User: A histidine sits near the end of a helix on my target, a response regulator from Acidobacteriaceae. How does my 89-residue minibinder meet that site?

Target: MEKSAPFTVLCVDDEVLGLQIRKALLEHAGFAVITALNGQEALALFQSKNHSIQIVLLDYLMPGMNGGEVALKLRALDPKVPILMHTACVDLPDEVRGLVDDVLSKGEGPQALLHRMQQVLEASQLAAKRGK

Starting binder: DDDEEDFKKAKEKILEIFQRALEIIKTAKSPEELEEEMTELIKELAEVLREFAKNVSERNKEYKEEFKYYIRDFIEFIELFIEKRREQQ

Backbone model:
Amino acid sequence: MEKSAPFTVLCVDDEVLGLQIRKALLEHAGFAVITALNGQEALALFQSKNHSIQIVLLDYLMPGMNGGEVALKLRALDPKVPILMHTACVDLPDEVRGLVDDVLSKGEGPQALLHRMQQVLEASQLAAKRGK
Amino acid sequence: DDDEEDFKKAKEKILEIFQRALEIIKTAKSPEELEEEMTELIKELAEVLREFAKNVSERNKEYKEEFKYYIRDFIEFIELFIEKRREQQ
């Protein structure tokens, strides 16, 4: 990887094991990774001036504040931040789908995750370069 | 509930194995040594999966499905790292 500054990913999931595996996968691929175990922690980290988060990887099924609620609040904070929903849930409500840039099933595996994150980031950077 | 406790114990065991895998990745001197050490960890992982599947009731299919995704992701991460190391040799 020849990037001088890695993209920073905020990974949100209430499951420690999944977050640790995902963190290692993403770091191996060259991302800087910040993890959150719940929506409140995720929102606090997103607003922190210590982090410049370029993409959010967000689980839907979480106790308390679910991923749809997190996505809604993230859109209020930053309408354009890339959000990739990464979930085992097959019945994601249409309004939640409208809040995120893409949805990836946890059944699709690590290669699909890396590819989709790259695609979403590239699309976001192209939009930013066009002065929007 | 007994299934939730069994699931928690299984996840803790997998996390410990995962941390050992990360250490092996840092310290292995060759692709062959890496593959040998990872093969032993994969055998340990398979035992955890077997024990979990034996103990978890059918009504808790969501635990089983989510658990299988974590196992697959773990194995695929390791395989991707081994494959990359071999291509660079």
């Amino acid at each position: 990887m020849e990037k001088s500054a890695p993209f920073t990913v905020l990974c949100v999931d209430d499951e420690v094991l999944g977050l640790q595996i995902r963190k290692a996968l993403l770091e191996h691929a060259g991302f800087a990774v910040i993890t959150a175990l719940n929506g409140q922690e995720a929102l606090a980290l997103f607003q922190s001036k210590n982090h410049s988060i370029q993409i959010v990887l967000l689980d839907y099924l979480m106790p308390g504040m679910n991923g749809g609620e997190v996505a809604l609040k993230l859109r209020a904070l930053d309408p354009k931040v890339p959000i990739l929903m990464h979930t085992a849930c097959v019945d994601l409500p249409d309004e939640v789908r409208g809040l995120v840039d893409d949805v990836l099933s946890k059944g699709e595996g690590p290669q699909a995750l890396l590819h989709r994150m790259q695609q979403v980031l590239e699309a976001s950077q192209l939009a930013a370069k066009r002065g929007k | 509930d007994d299934d939730e406790e069994d699931f928690k114990k299984a996840k803790e065991k997998i996390l410990e194995i995962f941390q050992r895998a990360l250490e092996i990745i840092k310290t292995a001197k060759s692709p062959e040594e890496l593959e040998e050490e990872m093969t032993e960890l994969i055998k340990e992982l398979a035992e955890v999966l077997r024990e979990f599947a034996k103990n978890v009731s059918e009504r808790n299919k969501e635990y089983k499905e989510e658990f299988k995704y974590y196992i697959r992701d773990f194995i695929e991460f390791i395989e991707l790292f081994i494959e990359k190391r071999r291509e660079q040799q």

Reply: That is target His28, touched by binder Phe77 and Phe81 on helix 3. Binder helix 1 lies along target Leu17, Gln20, Ile21 and Ala24. Every structure and binding outcome here comes from computation, not experiment.

User: Could F81A give the binder a tighter hold?

Reply: Yes, a much tighter predicted hold. Alanine only grazes target His28, while binder Lys84 settles against that histidine and binder Leu80 leaves target Gln111. The bulky ring may have crowded this spot. This variant becomes the working design, the base for comparison until something beats it.

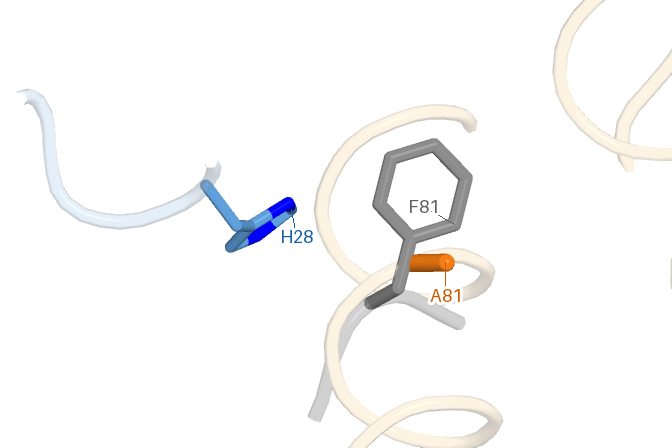
F81A beside target His28, with the old side chain gray, the new one orange and the target blue. Only one of the repeated predictions is pictured each time, with dashes for its possible hydrogen bonds; the text counts only contacts that most of the models share.

User: Classify the effect of F18Q with Y70F on binding.

Reply: Greatly decreased, by prediction. Binder Phe18 on helix 1 covered target Gln20, Ile21 and Ala24, and binder Tyr70 on helix 3 met target Leu17 and Gly18. The variant cannot be placed reliably on the target, and neither change can be blamed alone.

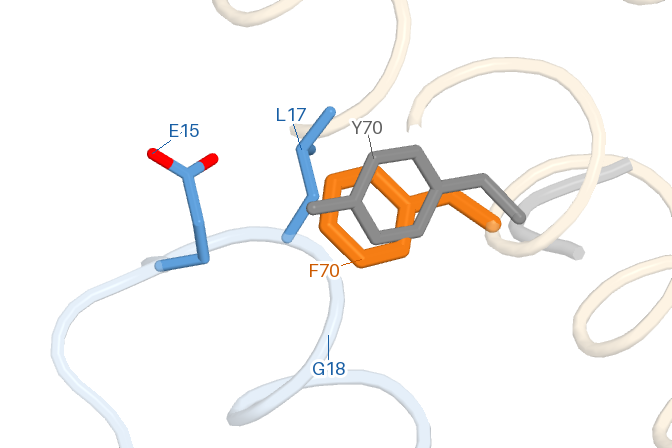
Y70F near target Glu15, Leu17 and Gly18.

User: Describe the predicted binding consequence of L80Y.

Reply: Decline. On helix 3, leucine skimmed target Leu25 and His28. Tyrosine presses against both, plus Ala29 and Leu114, but binder Lys84 loses target His28. Despite its longer reach, the ring may be too bulky to sit comfortably.

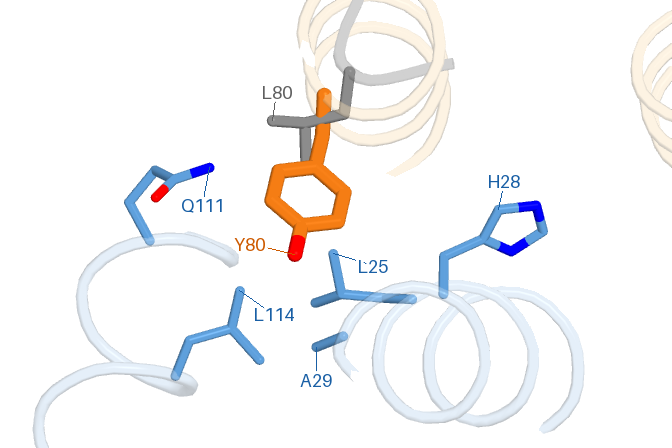
L80Y among target Leu25, His28, Ala29 and Leu114.

User: What is the expected binding outcome of E44Q?

Reply: Probably unchanged. This helix 2 position makes no lasting target contact as either glutamate or glutamine, so its charge seems to matter little. The working design keeps Glu44.

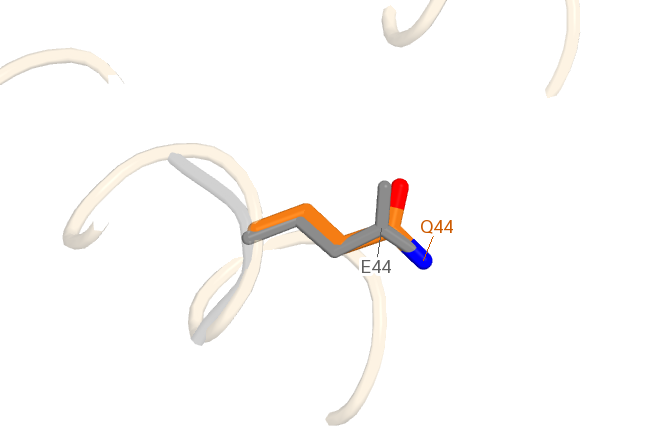
E44Q, with no target residue close enough to draw.

User: Could K11E tighten the hold?

Reply: No, the modelled hold is far looser. Binder Lys11 on helix 1 formed a salt bridge with target Glu15. Glutamate still touches target Leu17, but likely turns that attraction into repulsion. Binder Glu66 also ends up near the like charges of target Asp13 and Asp59, while touching Lys106.

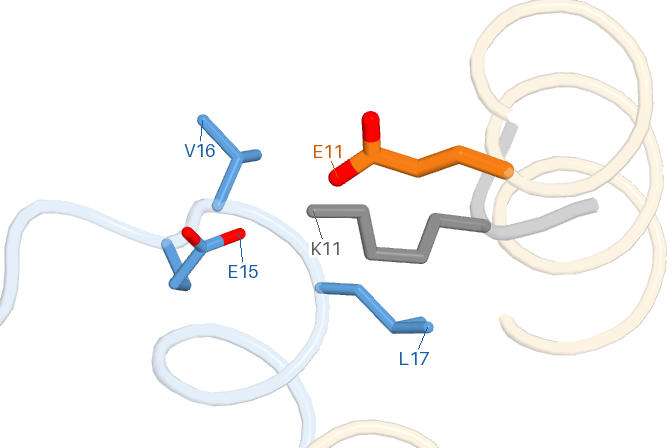
K11E near target Glu15, Val16 and Leu17.

User: Is binding increased, decreased or unchanged with L15V?

Reply: Decreased, in the prediction. Binder Leu15 on helix 1 reached target Leu17 and Gln20, whereas the shorter valine reaches only Leu17. Binder Lys11 slips off target Leu17, and binder Gln19 gains a hydrogen bond to target Gln20. These mixed shifts leave the cause unclear, though valine's branched shape generally suits helices poorly.

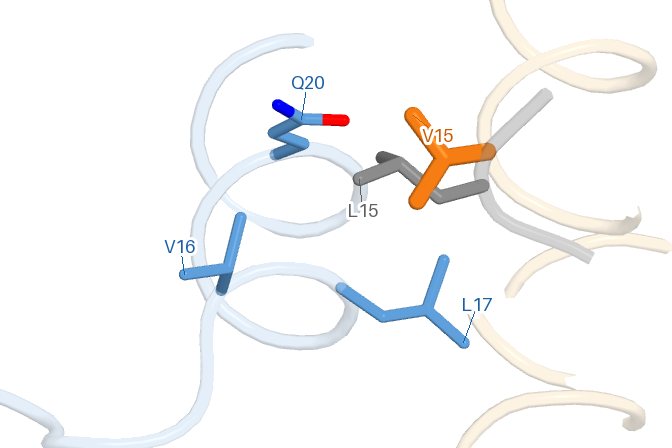
L15V beside target Val16, Leu17 and Gln20.

User: What binding consequence is predicted for L15E with K84R?

Reply: None. Glutamate largely gives up leucine's contacts with target Leu17 and Gln20. On helix 3, arginine hydrogen-bonds to the backbone of target His28, where lysine simply rested. Binder Tyr70 gains a hydrogen bond to target Glu15, and binder Arg72 and Phe74 meet target Pro110 and Ile21, respectively. Gains and losses may cancel, and neither change is kept.

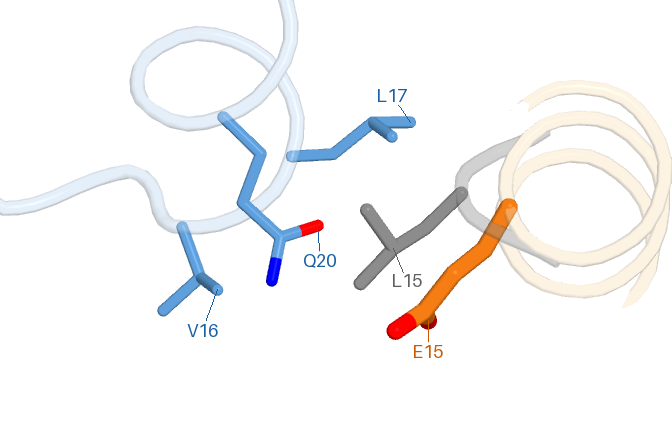
L15E beside target Val16, Leu17 and Gln20.

User: What should I expect from Y69F?

Reply: Probably unchanged binding. Either ring on helix 3 lies against target Lys106 and Gly107, suggesting that the hydroxyl adds little. Binder Tyr69 stays.

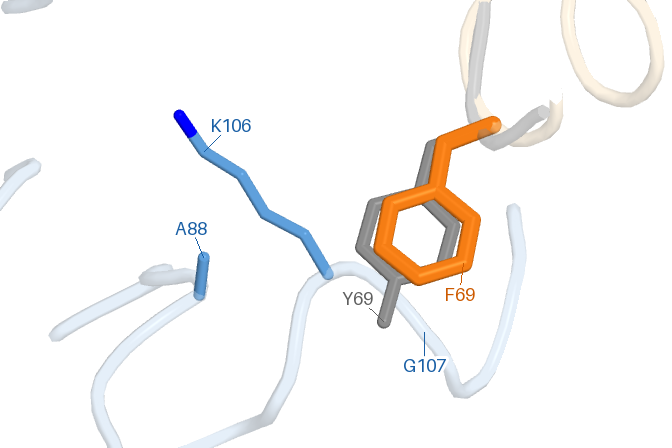
Y69F near target Ala88, Lys106 and Gly107.

User: Could E66D give a firmer grip?

Reply: No, a looser one is predicted. Binder Glu66 on helix 3 sat near the like charge of target Glu15, and the shorter aspartate has no consistent target contact. Separating those charges ought to help, so the contacts do not explain this result.

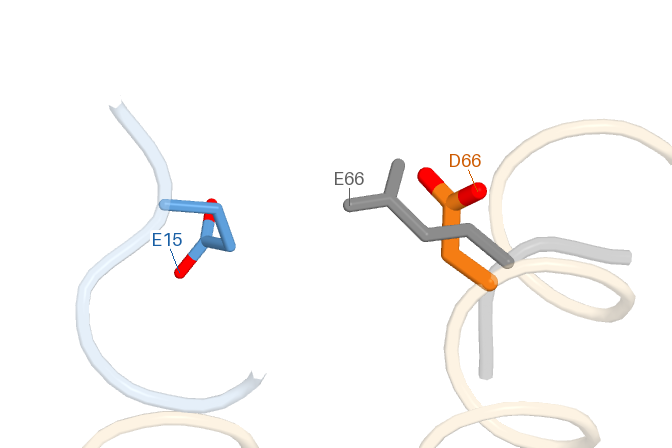
E66D with target Glu15.

User: How would you classify the effect of F18T?

Reply: Sharply decreased computed binding. Phenylalanine spanned target Gln20, Ile21 and Ala24, but the small, polar threonine scarcely reaches Ile21. Binder Leu22 picks up target Ala24, binder Glu66 meets target Glu15, and binder Tyr70 shifts from target Gly18 to Ile21. Apparently none of that replaces the ring's broad nonpolar face.

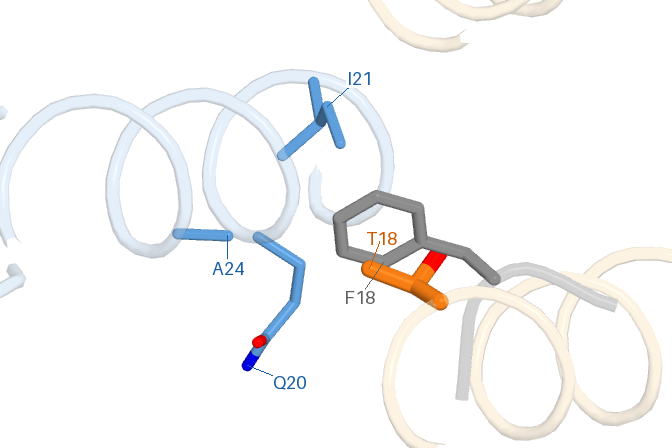
F18T facing target Gln20, Ile21 and Ala24.

User: Give me a verdict on the modelled effect of E66M with F77Y.

Reply: None. Methionine removes the like charge near target Glu15 and brushes Ala88. Tyrosine keeps phenylalanine's contacts with target Ala24 and Leu25, and binder Glu76 gains a hydrogen bond to target Gln111. The pair seems tolerated but is not adopted.

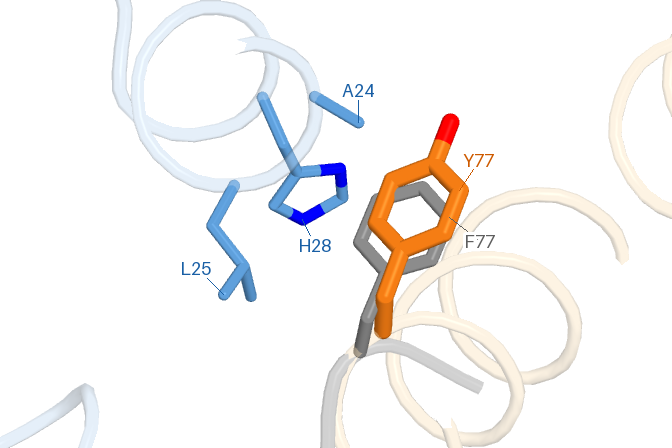
F77Y facing target Ala24, Leu25 and His28.

User: What outcome is expected for K11V?

Reply: Probably diminished binding. Valine loses the salt bridge to target Glu15 and most of the contact with Leu17. Binder Glu66 pairs with target Lys106 and touches Ala88, but also nears the negative Asp59. The setback is smaller than with K11E, consistent with losing an attraction at position 11 without putting a repulsion in its place.

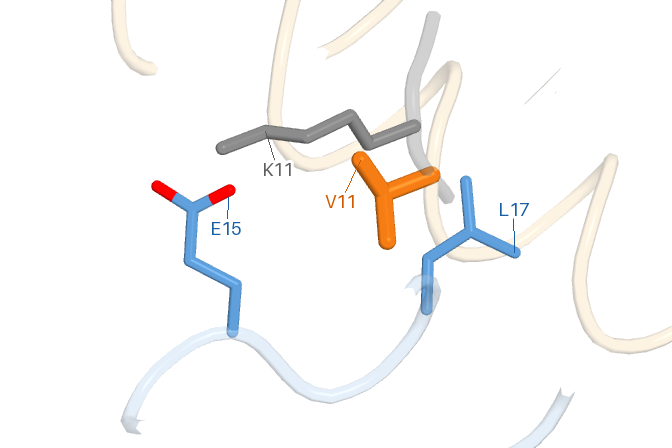
K11V near target Glu15 and Leu17.

User: Could F77G make the binder hold more tightly?

Reply: No, the predicted hold is far weaker. Binder Phe77 rested on target Ala24 and Leu25, and with glycine no dependable bound arrangement emerges. Removing the side chain probably uncovers that nonpolar patch and may also loosen helix 3.

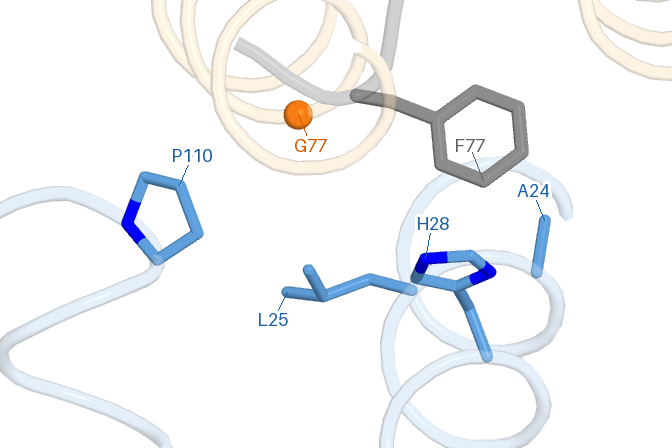
F77G with target Ala24, Leu25, His28 and Pro110.

User: Does F77N with L80V increase binding, decrease it or leave it unchanged?

Reply: It greatly decreases predicted binding. Binder Phe77 covered target Ala24 and Leu25, with binder Leu80 lightly against target Leu25 and His28. Now the binder's placement is uncertain. Polar asparagine plausibly suits that patch poorly, although its effect cannot be separated from valine's.

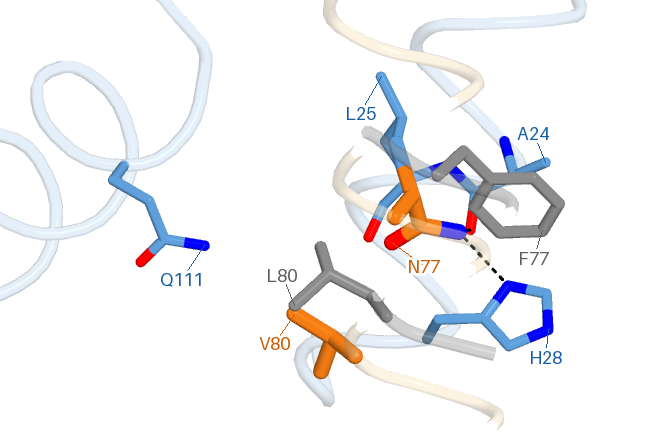
F77N and L80V near target Ala24, Leu25, His28 and Gln111.

User: Sum up the binding consequence of F18I.

Reply: A steep predicted decline. Isoleucine keeps target Ile21 but loses Gln20 and Ala24, while binder Lys84 gains a hydrogen bond to the backbone of target His28. Together with F18T, this suggests that being hydrophobic is not enough here and that the ring's size and shape matter.

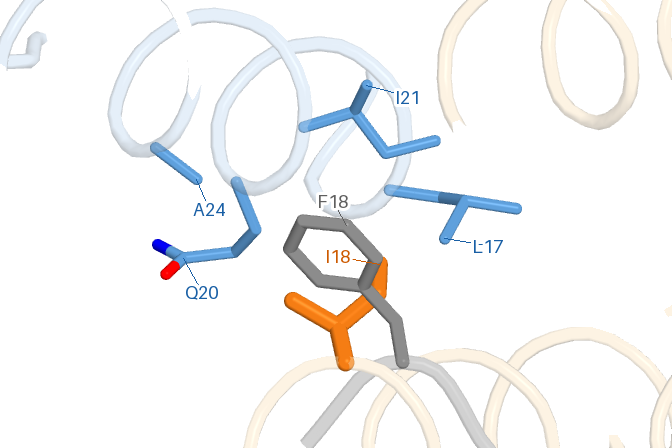
F18I facing target Leu17, Gln20, Ile21 and Ala24.

User: What is the expected outcome of L15R with E76K?

Reply: Probably improved binding. Arginine keeps target Leu17 but loses Gln20. On helix 3, lysine retains glutamate's contact with target Pro110 and adds Leu25. Binder Asp73 trades target Pro110 for Leu25 and a salt bridge with Arg22, and binder Tyr70 hydrogen-bonds to target Glu15. Binder Arg72 loses its hydrogen bond to the backbone of target Lys106, and binder Lys84 leaves target His28. The new pairings may outweigh those losses, though neither change earns the credit alone. Both join the working design.

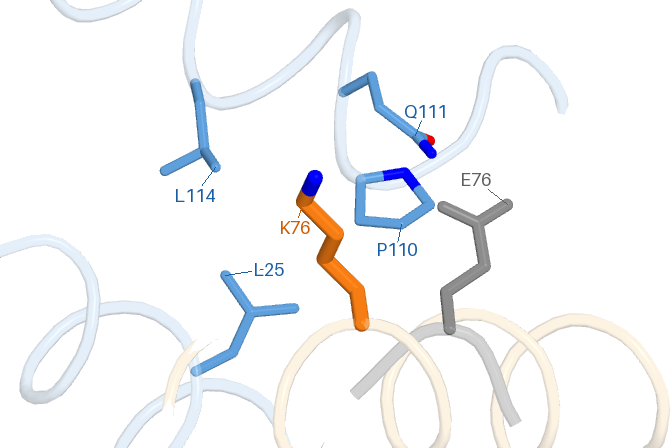
E76K among target Leu25, Pro110, Gln111 and Leu114.

User: Which design comes out best overall?

Reply: The one carrying F81A, L15R and E76K, which has a confidently modelled interface and is predicted to bind far better than the start.

Final binder: DDDEEDFKKAKEKIREIFQRALEIIKTAKSPEELEEEMTELIKELAEVLREFAKNVSERNKEYKEEFKYYIRDFIKFIELAIEKRREQQ

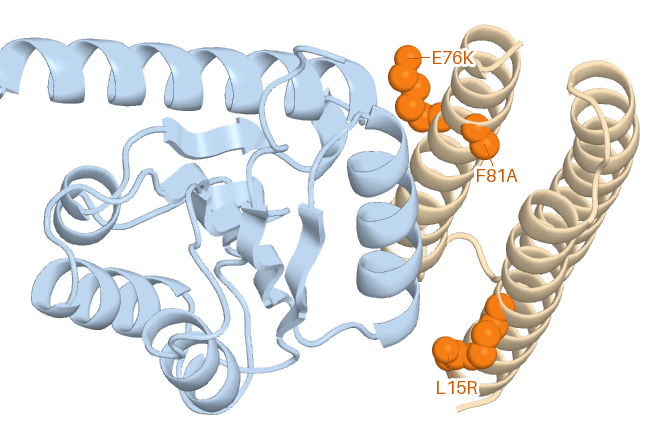
The final complex, with the target pale blue, the binder pale orange and the side chains changed by L15R, E76K and F81A as orange spheres.

User: What does this target want from a binder?

Reply: The predictions favor two aromatic anchors: binder Phe18 over target Gln20, Ile21 and Ala24, and binder Phe77 over target Ala24, Leu25 and His28. They also favor a positive binder Lys11 opposite target Glu15. Near target His28, less bulk fares better, with alanine preferred to phenylalanine at binder position 81 and leucine to tyrosine at 80. Binder Arg15 and Lys76 are favored as a pair, and either tested ring serves at 69.

On the binder, the predictions argue against shrinking either anchor, removing or reversing the charge at 11, and placing valine at 15 or aspartate at 66.